The starting design is a 73-residue minibinder that lays its second and third helices against the strands and loops of its target, a DUF4365 domain-containing protein from Glutamicibacter sp. BW80. The structures and effects described here are a model's predictions, and none has been measured.

Target sequence: MVAVAAQVMRGSPERLSDHKEQLQLGYLRAVVAASGCVFIGEPSIDEGTDVYLKHRRREENGDIKEALLALQLKATATQFDARAEFVTARMSRDRYDEYRSQNPSVPHIAVVMTLPELQENWVSATPDALSIRHCAYWVNLAGAKVSSATNPSFRAPTTNVLDDVALCHIMERIHNGDKP

Starting binder: SREEEIRRLVERMREVLRENGIPADDLLQLLLHLAEDGDEENAETIMRALIGAMGDNSAELEEIAEAFRRAMQ

A model of the two together, with the target as the first chain:
């Protein structure tokens, strides 16, 4: 049943995009923590900046091997749809051209987080769990077609849920010299 | 100054990477920020990734990385 929403001041409307970025980083911080990755530097959702993750693996010879992953996190407002096969977002053409490269200097993925339009629906908490709505999905855009759009669209399959297990698998592939 | 030397070394890295067709502007900007924060461990991670991207042509970048390590200390 719908609970009566608390009447609270949530800040100024012109700051809403800043708050969306923090929600996205919150999702990512939880997944990163649960996967054993760490951020390299302070993460930012700024269009001109990638988020960088590091994962360490101790090799049998005692050496520490590090896998590095870059990602661009985008958001799209949508109603939750359990039957959707893809989610779609846009990025700048500069980012798109970097992420569609087949020989990047650092492996990269693009990430789309779906979130409710209304800020009051972003988070709900009980003593049992914190829920962040809704989910992030990832895609490797290597080899994607050229686009002339200023902000090309891209899509991620909804089978590519970005959770802690998926991130572990991605980093394992990078450790083994494979693409994400 | 140390900051000036670090910026100079990053620009040398950029030139070497560009000559080899490796776009690394975002990584090099990250490297500068890590150096400003004194984050030697992550700076080393980034430098090793850039050196790895150079493959067989890494000698000059390895020399610059060594100078960078010294400048950070």
């Amino acid at each position: 049943m719908v609970a009566v929403a608390a009447q609270v001041m949530r800040g100024s409307p012109e700051r809403l995009s800043d708050h969306k970025e923090q929600l996205q980083l919150g999702y990512l911080r939880a997944v990163v923590a649960a996967s054993g990755c760490v951020f390299i530097g302070e993460p930012s959702i700024d269009e001109g900046t990638d988020v960088y993750l590091k994962h360490r693996r101790r090799e049998e010879n005692g050496d520490i091997k590090e896998a590095l992953l870059a990602l661009q996190l985008k958001a799209t407002a949508t109603q939750f749809d359990a039957r959707a096969e893809f989610v779609t977002a846009r990025m700048s053409r500069d980012r798109y051209d970097e992420y569609r490269s087949q020989n990047p200097s650092v492996p990269h993925i693009a990430v789309v987080m779906t979130l409710p339009e209304l800020q009051e629906n972003w988070v709900s908490a009980t003593p049992d769990a914190l829920s962040i709505r809704h989910c992030a999905y990832w895609v490797n855009l290597a080899g994607a077609k050229v686009s002339s759009a200023t902000n090309p669209s891209f899509r991620a399959p909804t089978t590519n849920v970005l959770d802690d297990v998926a991130l572990c698998h991605i980093m394992e592939r990078i450790h083994n010299g494979d693409k994400p | 100054s140390r900051e000036e030397e670090i910026r100079r070394l990053v620009e040398r890295m950029r030139e070497v990477l560009r000559e080899n067709g490796i776009p690394a502007d975002d990584l090099l900007q990250l490297l500068l920020h890590l150096a400003e924060d004194g984050d030697e461990e992550n700076a080393e991670t980034i430098m090793r990734a850039l050196i790895g991207a150079m493959g067989d042509n890494s000698a000059e970048l390895e020399e610059i990385a060594e100078a960078f390590r010294r400048a950070m200390q």

From the binder's second helix, Leu27, Leu30 and Leu34 cover a patch formed by target Ile40, Tyr52 and Val106. The third helix also touches Ile40 and faces the charged target residues Lys54, Arg56 and Glu66. Each candidate is compared with the parent sequence, the best design up to that point.

## Serine at 45

Binder Thr45, in the third helix, packs against target Lys54, Glu66 and Leu68 and hydrogen-bonds to Glu66. What would you expect from p.Thr45Ser?

Expect stronger binding, probably. Ser45 keeps the bond to Glu66 and adds one to Lys54. Losing the methyl group may let the hydroxyl settle between these opposite charges. This candidate becomes the parent sequence.

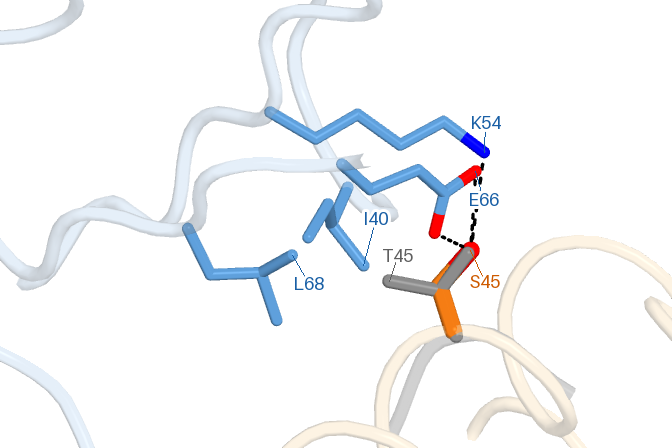
Close-up of p.Thr45Ser with target Ile40, Lys54, Glu66 and Leu68, showing the old side chain in gray, the new one in orange and target residues in blue. Only one of the repeated predictions is pictured each time, with dashes for its possible hydrogen bonds; the text counts only contacts that most of the models share.

## Arginine at 33, aspartate at 41

Binder His33, in the second helix, has no steady target contact, while Glu41, in the third, forms salt bridges with target Lys54 and Arg56. Should you expect p.His33Arg + p.Glu41Asp to leave binding intact, or change it?

Change it for the better, the model predicts. Arg33 reaches target Glu47 to form a salt bridge, and the shorter Asp41 retains the pairing with Lys54 and Arg56. Either could explain the gain, and both are carried forward.

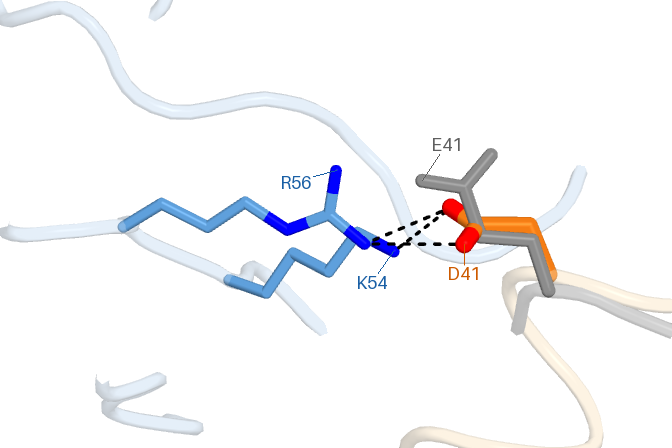
Close-up of p.Glu41Asp with target Lys54 and Arg56.

## Tryptophan at 45

Binder Ser45 hydrogen-bonds to target Lys54 and Glu66. Is p.Ser45Trp better, worse or a tie?

Far worse, by prediction. The model cannot place this candidate reliably, so its contacts are unknown. A bulky indole probably finds no room where a hydroxyl fits. Ser45 stays.

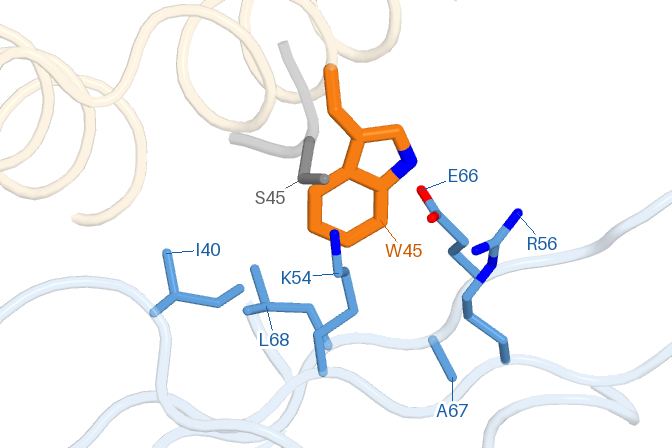
Close-up of p.Ser45Trp with target Lys54, Arg56, Glu66 and Leu68.

## Valine at 46

Binder Ile46, in the third helix, rests against target Ile40. What would you expect from p.Ile46Val?

Expect roughly unchanged binding. Val46, a carbon shorter, only grazes target Ile40 and Leu68, which suggests that snug contact here adds little. The parent sequence keeps Ile46.

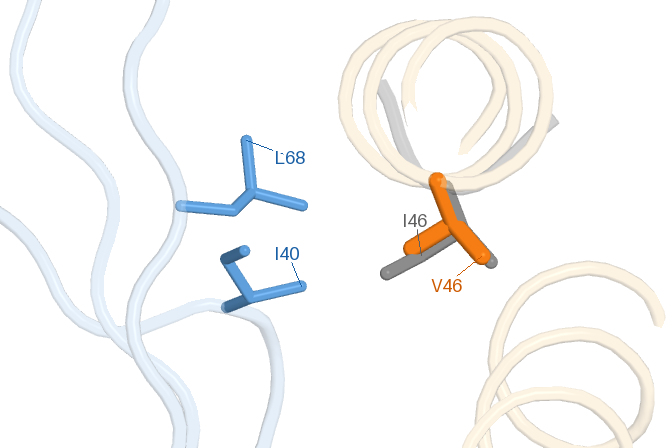
Close-up of p.Ile46Val with target Ile40 and Leu68.

## Asparagine at 34

Binder Leu34, in the second helix, lightly touches target Ile40 and Gly41 in this parent sequence. Would p.Leu34Asn preserve binding, or alter it?

Alter it for the worse, in the model. Asn34 brushes the same residues, and binder Leu30 gains contact with Ile40, so the contacts do not explain the loss. A polar amide may be a poor cover for Ile40, or favor the helix less than leucine. Leu34 stays.

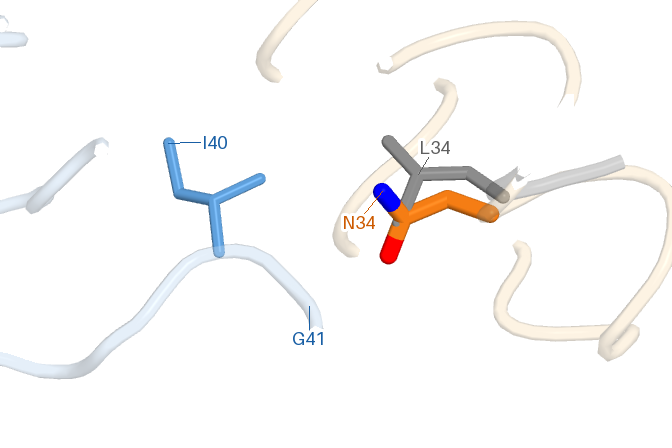
Close-up of p.Leu34Asn with target Ile40 and Gly41.

## Glutamate at 45

Binder Ser45 links target Lys54 and Glu66 through hydrogen bonds. How would you tag p.Ser45Glu: better, worse or tie?

The prediction is much worse. Glu45 forms a salt bridge with Lys54 but presses against the like charge of Glu66. Binder Asp41 loses its bridges to Lys54 and Arg56, and binder Pro23 its backbone bond to target Ser105. Added length and repulsion probably upset the charged network, and the replacement is dropped.

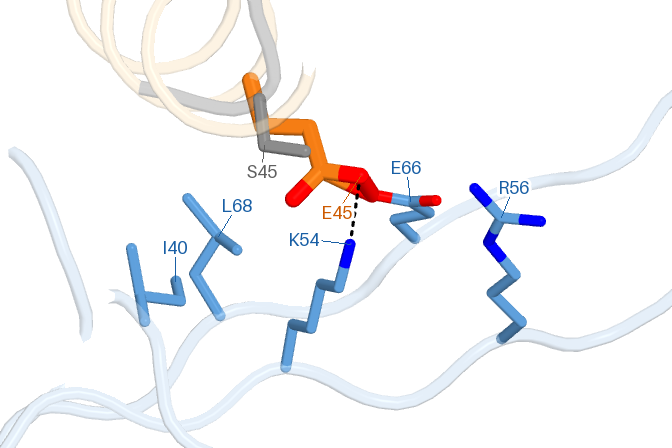
Close-up of p.Ser45Glu with target Lys54, Arg56 and Glu66.

## Isoleucine at 27

Binder Leu27, in the second helix, lies against target Tyr52 and Val106. What might p.Leu27Ile do?

Expect tighter binding. Ile27 keeps that packing and gains a backbone hydrogen bond to Tyr52. Binder Gly21 also picks up a backbone bond to target Asn103, while the one between binder Pro23 and target Ser105 disappears. Branching closer to the backbone may reseat this end of the helix. Ile27 joins the parent sequence.

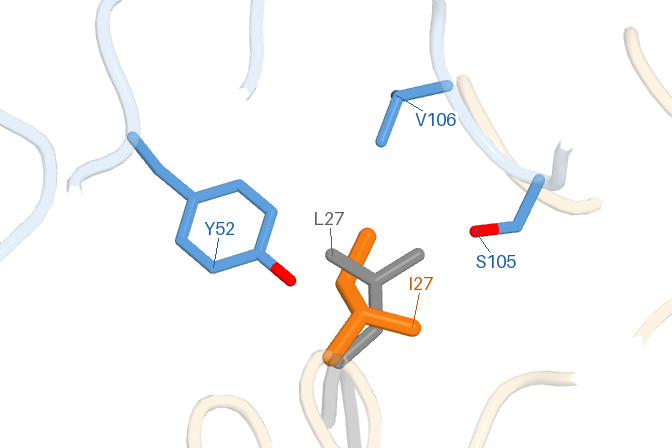
Close-up of p.Leu27Ile with target Tyr52, Ser105 and Val106.

## Glutamate at 34, valine at 46

Binder Leu34 and Ile46 now both pack against target Ile40. Should binding survive p.Leu34Glu + p.Ile46Val unchanged?

No, it is predicted to weaken greatly. Both new side chains only skim Ile40, and new packing of binder Leu30 on Ile40 and binder Ala49 on target Leu68 does not compensate. Since Val46 alone was neutral in an earlier parent sequence, a charge at 34 beside hydrophobic Ile40 is the likelier cause, though Glu34 is never tried alone. Neither is kept.

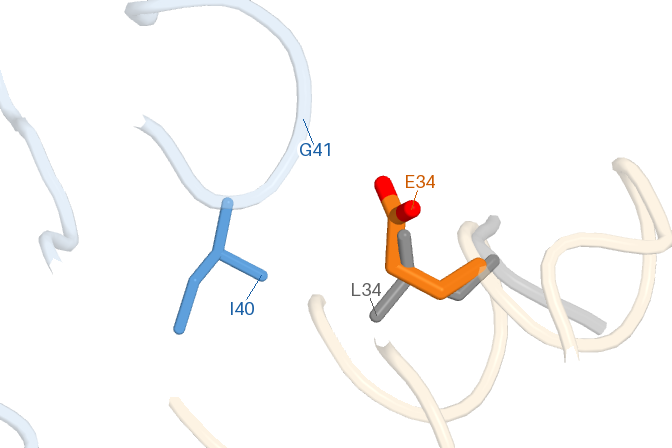
Close-up of p.Leu34Glu with target Ile40 and Gly41.

## Tyrosine at 42

Binder Asn42, in the third helix, touches target Ile40 and hydrogen-bonds to target Lys54. Does p.Asn42Tyr come out better, worse or tied?

Far worse, as modelled. No dependable binding arrangement emerges, so there are no contacts to inspect. The ring may be a poor substitute for a compact amide that can bond to Lys54. Asn42 stays.

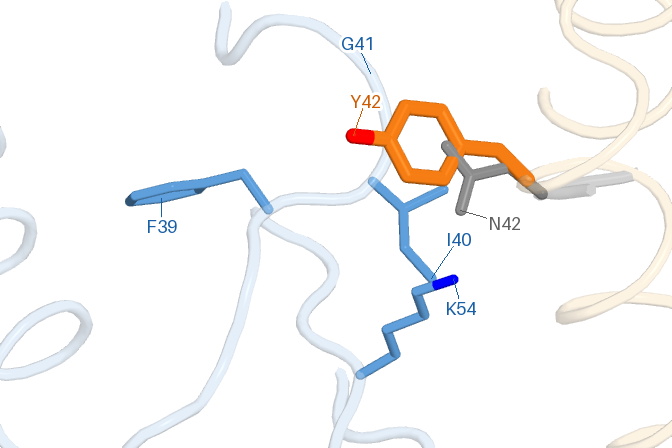
Close-up of p.Asn42Tyr with target Phe39, Ile40, Gly41 and Lys54.

## Asparagine at 21, tyrosine at 42

Binder Gly21, in a loop, makes a backbone hydrogen bond to target Asn103, and Asn42 contacts target Ile40 and Lys54. What would you expect from p.Gly21Asn + p.Asn42Tyr?

Expect much weaker binding, likely. Asn21 preserves the backbone bond, and binder Pro23 regains its bond to target Ser105. Tyr42 lies against Ile40 and Lys54 without the hydrogen bond, and binder Leu34 loses its packing on Ile40. Tyr42 alone gives a similarly large loss, so it is probably responsible. Both are discarded.

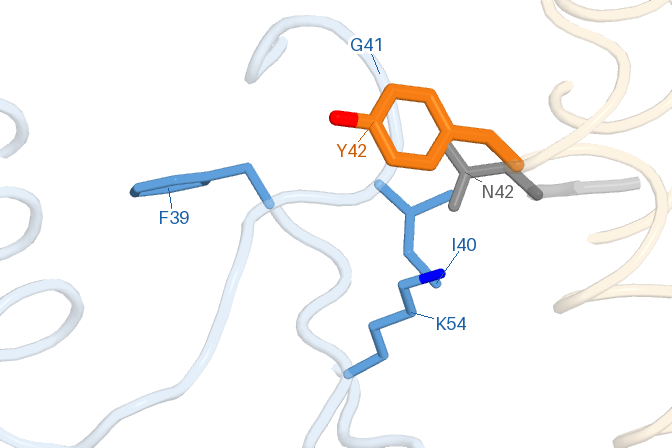
Close-up of p.Asn42Tyr, from the paired replacement, with target Ile40 and Lys54.

## Valine at 26

Binder Asp26, in the second helix, hydrogen-bonds to target Tyr52 but sits near the like charge of target Asp50. Would p.Asp26Val leave binding intact, or change it?

Leave it about intact, the model suggests. Val26 packs against target Asp50, Tyr52 and Arg95, and binder Ile27 gains contact with target Ser105. New packing and relief from repulsion may just offset the lost hydrogen bond. Asp26 remains.

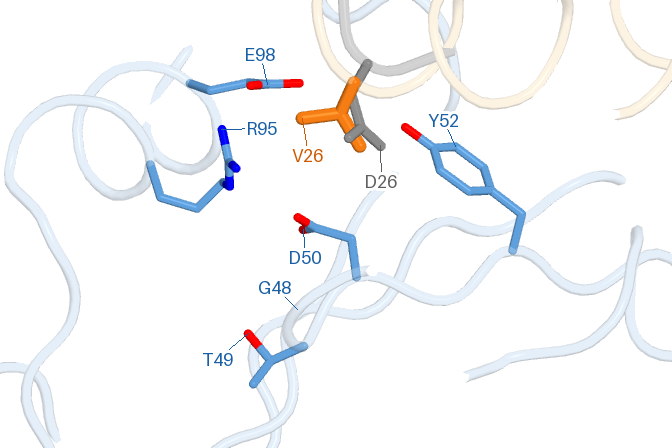
Close-up of p.Asp26Val with target Asp50, Tyr52 and Arg95.

## Serine at 21

Binder Gly21 meets target Asn103 through a backbone hydrogen bond. Is p.Gly21Ser better, worse or a tie?

A predicted tie. Ser21 makes the same bond, and binder Pro23 recovers its bond to target Ser105. A backbone contact probably gains little from a small added side chain. Gly21 is retained.

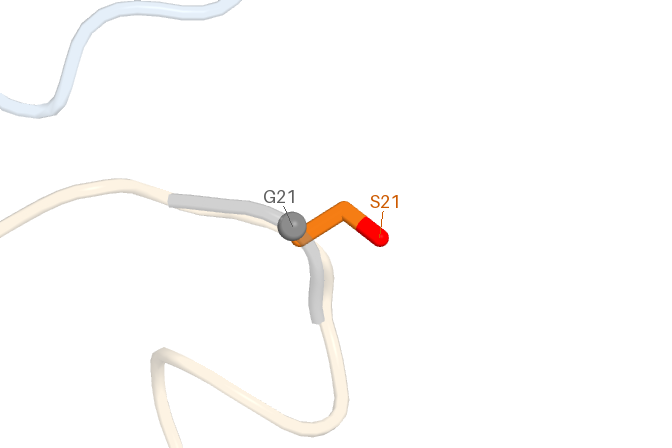
Close-up of p.Gly21Ser, with no target residue near enough to be drawn.

## Glutamate at 21, threonine at 34

Binder Gly21 bonds to target Asn103, and Leu34 covers target Ile40. What follows from p.Gly21Glu + p.Leu34Thr?

Expect weaker binding. Glu21 loses the backbone bond and hardly reaches Asn103, while Thr34 only brushes Ile40. Binder Pro23 bonds to target Ser105 and binder Leu30 packs against Ile40, apparently without making up the difference. Either replacement could account for the loss, and neither is kept.

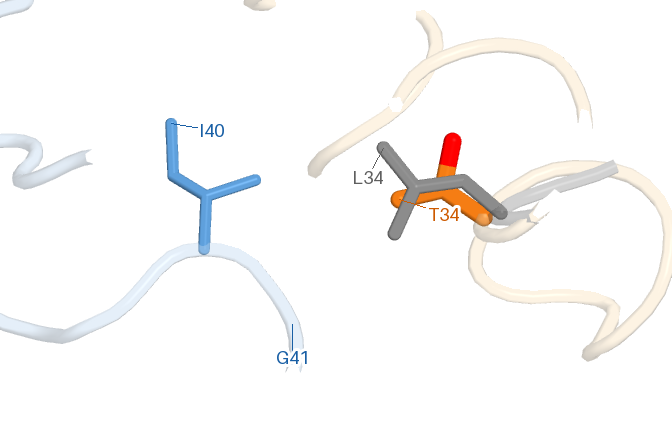
Close-up of p.Leu34Thr with target Ile40 and Gly41.

## Glycine at 42

Binder Asn42 packs against target Ile40 while bonding to target Lys54. Should you expect p.Asn42Gly to change binding?

Yes, for the worse, by prediction. Gly42 has no side chain to offer Lys54 and scarcely meets Ile40, and binder Ile27 loses its backbone bond to target Tyr52. Glycine may also loosen the helix. The parent sequence stands.

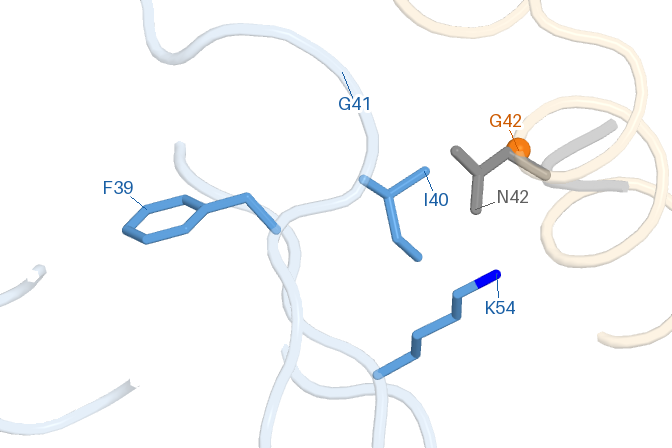
Close-up of p.Asn42Gly with target Ile40 and Lys54.

## Tyrosine at 45

Binder Ser45 offers its hydroxyl to target Lys54 and Glu66. Which tag suits p.Ser45Tyr: better, worse or tie?

Worse, by a large computed margin. Tyr45 packs against target Ile40, Lys54, Glu66 and Leu68 and hydrogen-bonds to the backbone of target Ala67 and Leu68. Yet the serine's bonds are gone, as are binder Asp41's salt bridges to target Lys54 and Arg56. As with glutamate, a larger side chain seems to disrupt more than it adds. Ser45 stays.

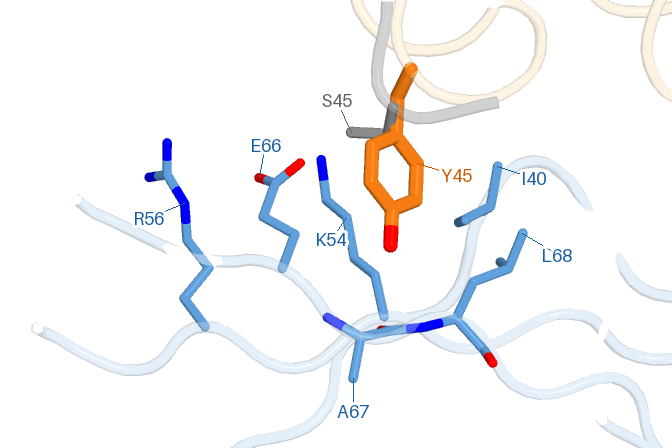
Close-up of p.Ser45Tyr with target Lys54, Arg56, Glu66, Ala67 and Leu68.

## Serine at 42

Binder Asn42 spans target Ile40 and Lys54. What would you expect from p.Asn42Ser?

Expect weaker binding, probably. Ser42 makes only faint contact with Ile40 and no bond to Lys54, and binder Leu34 loses its packing on Ile40. Serine is polar but appears too short to do asparagine's job, so Asn42 remains.

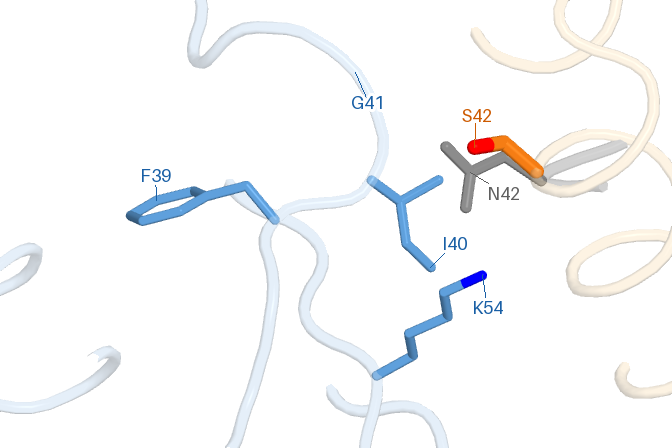
Close-up of p.Asn42Ser with target Ile40 and Lys54.

## Glutamate at 26

Binder Asp26 bonds to target Tyr52, close to target Asp50. Would p.Asp26Glu leave binding as it is, or shift it?

Leave it much as it is, in the model. Glu26 packs against target Arg95 and forms a salt bridge with it, but loses the Tyr52 bond and lies near target Asp46 as well as Asp50. Attraction and repulsion plausibly cancel. Asp26 is kept.

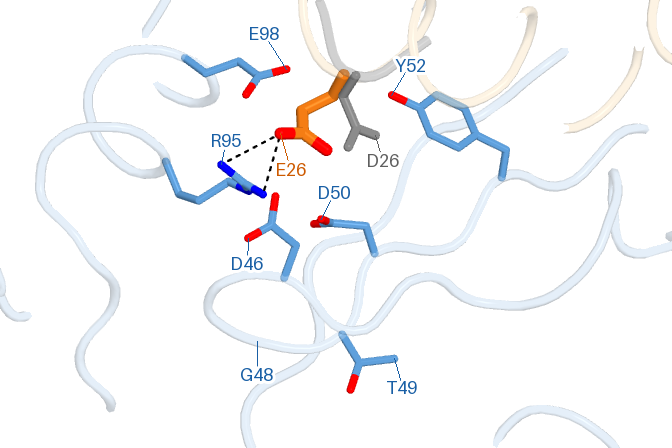
Close-up of p.Asp26Glu with target Asp46, Asp50, Tyr52 and Arg95.

## The final design

The best design carries p.Leu27Ile + p.His33Arg + p.Glu41Asp + p.Thr45Ser. It is predicted to bind far better than the starting design, with a confidently modelled interface.

Final binder: SREEEIRRLVERMREVLRENGIPADDILQLLLRLAEDGDEDNAESIMRALIGAMGDNSAELEEIAEAFRRAMQ

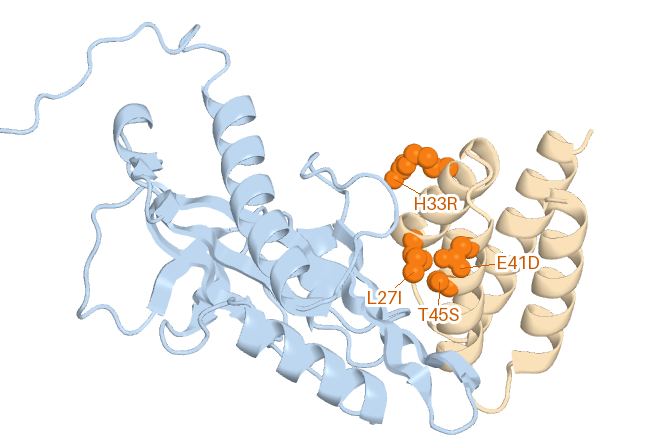
The whole final complex, with the target in pale blue, the binder in pale orange and the side chains that differ from the start as orange spheres.

## What does this target want from a binder?

The predictions favor a compact polar group facing target Lys54, Arg56 and Glu66: an acid at binder position 41, asparagine at 42 and serine at 45. Beside it they favor hydrophobic cover, with binder Ile27 on target Tyr52 and Val106, Leu30 on Tyr52, and Leu34 and Ile46 on target Ile40. Arg33 is favored only as a pair with Asp41, and its salt bridge is not among the final design's contacts.

The model tolerates serine at binder position 21, valine or glutamate at 26, and valine at 46, with no clear gain. It argues against large or acidic side chains at 45, against either an aromatic ring or a shorter side chain at 42, and against polar replacements at 34. Extra contacts are not expected to help if they cost the network around target Lys54.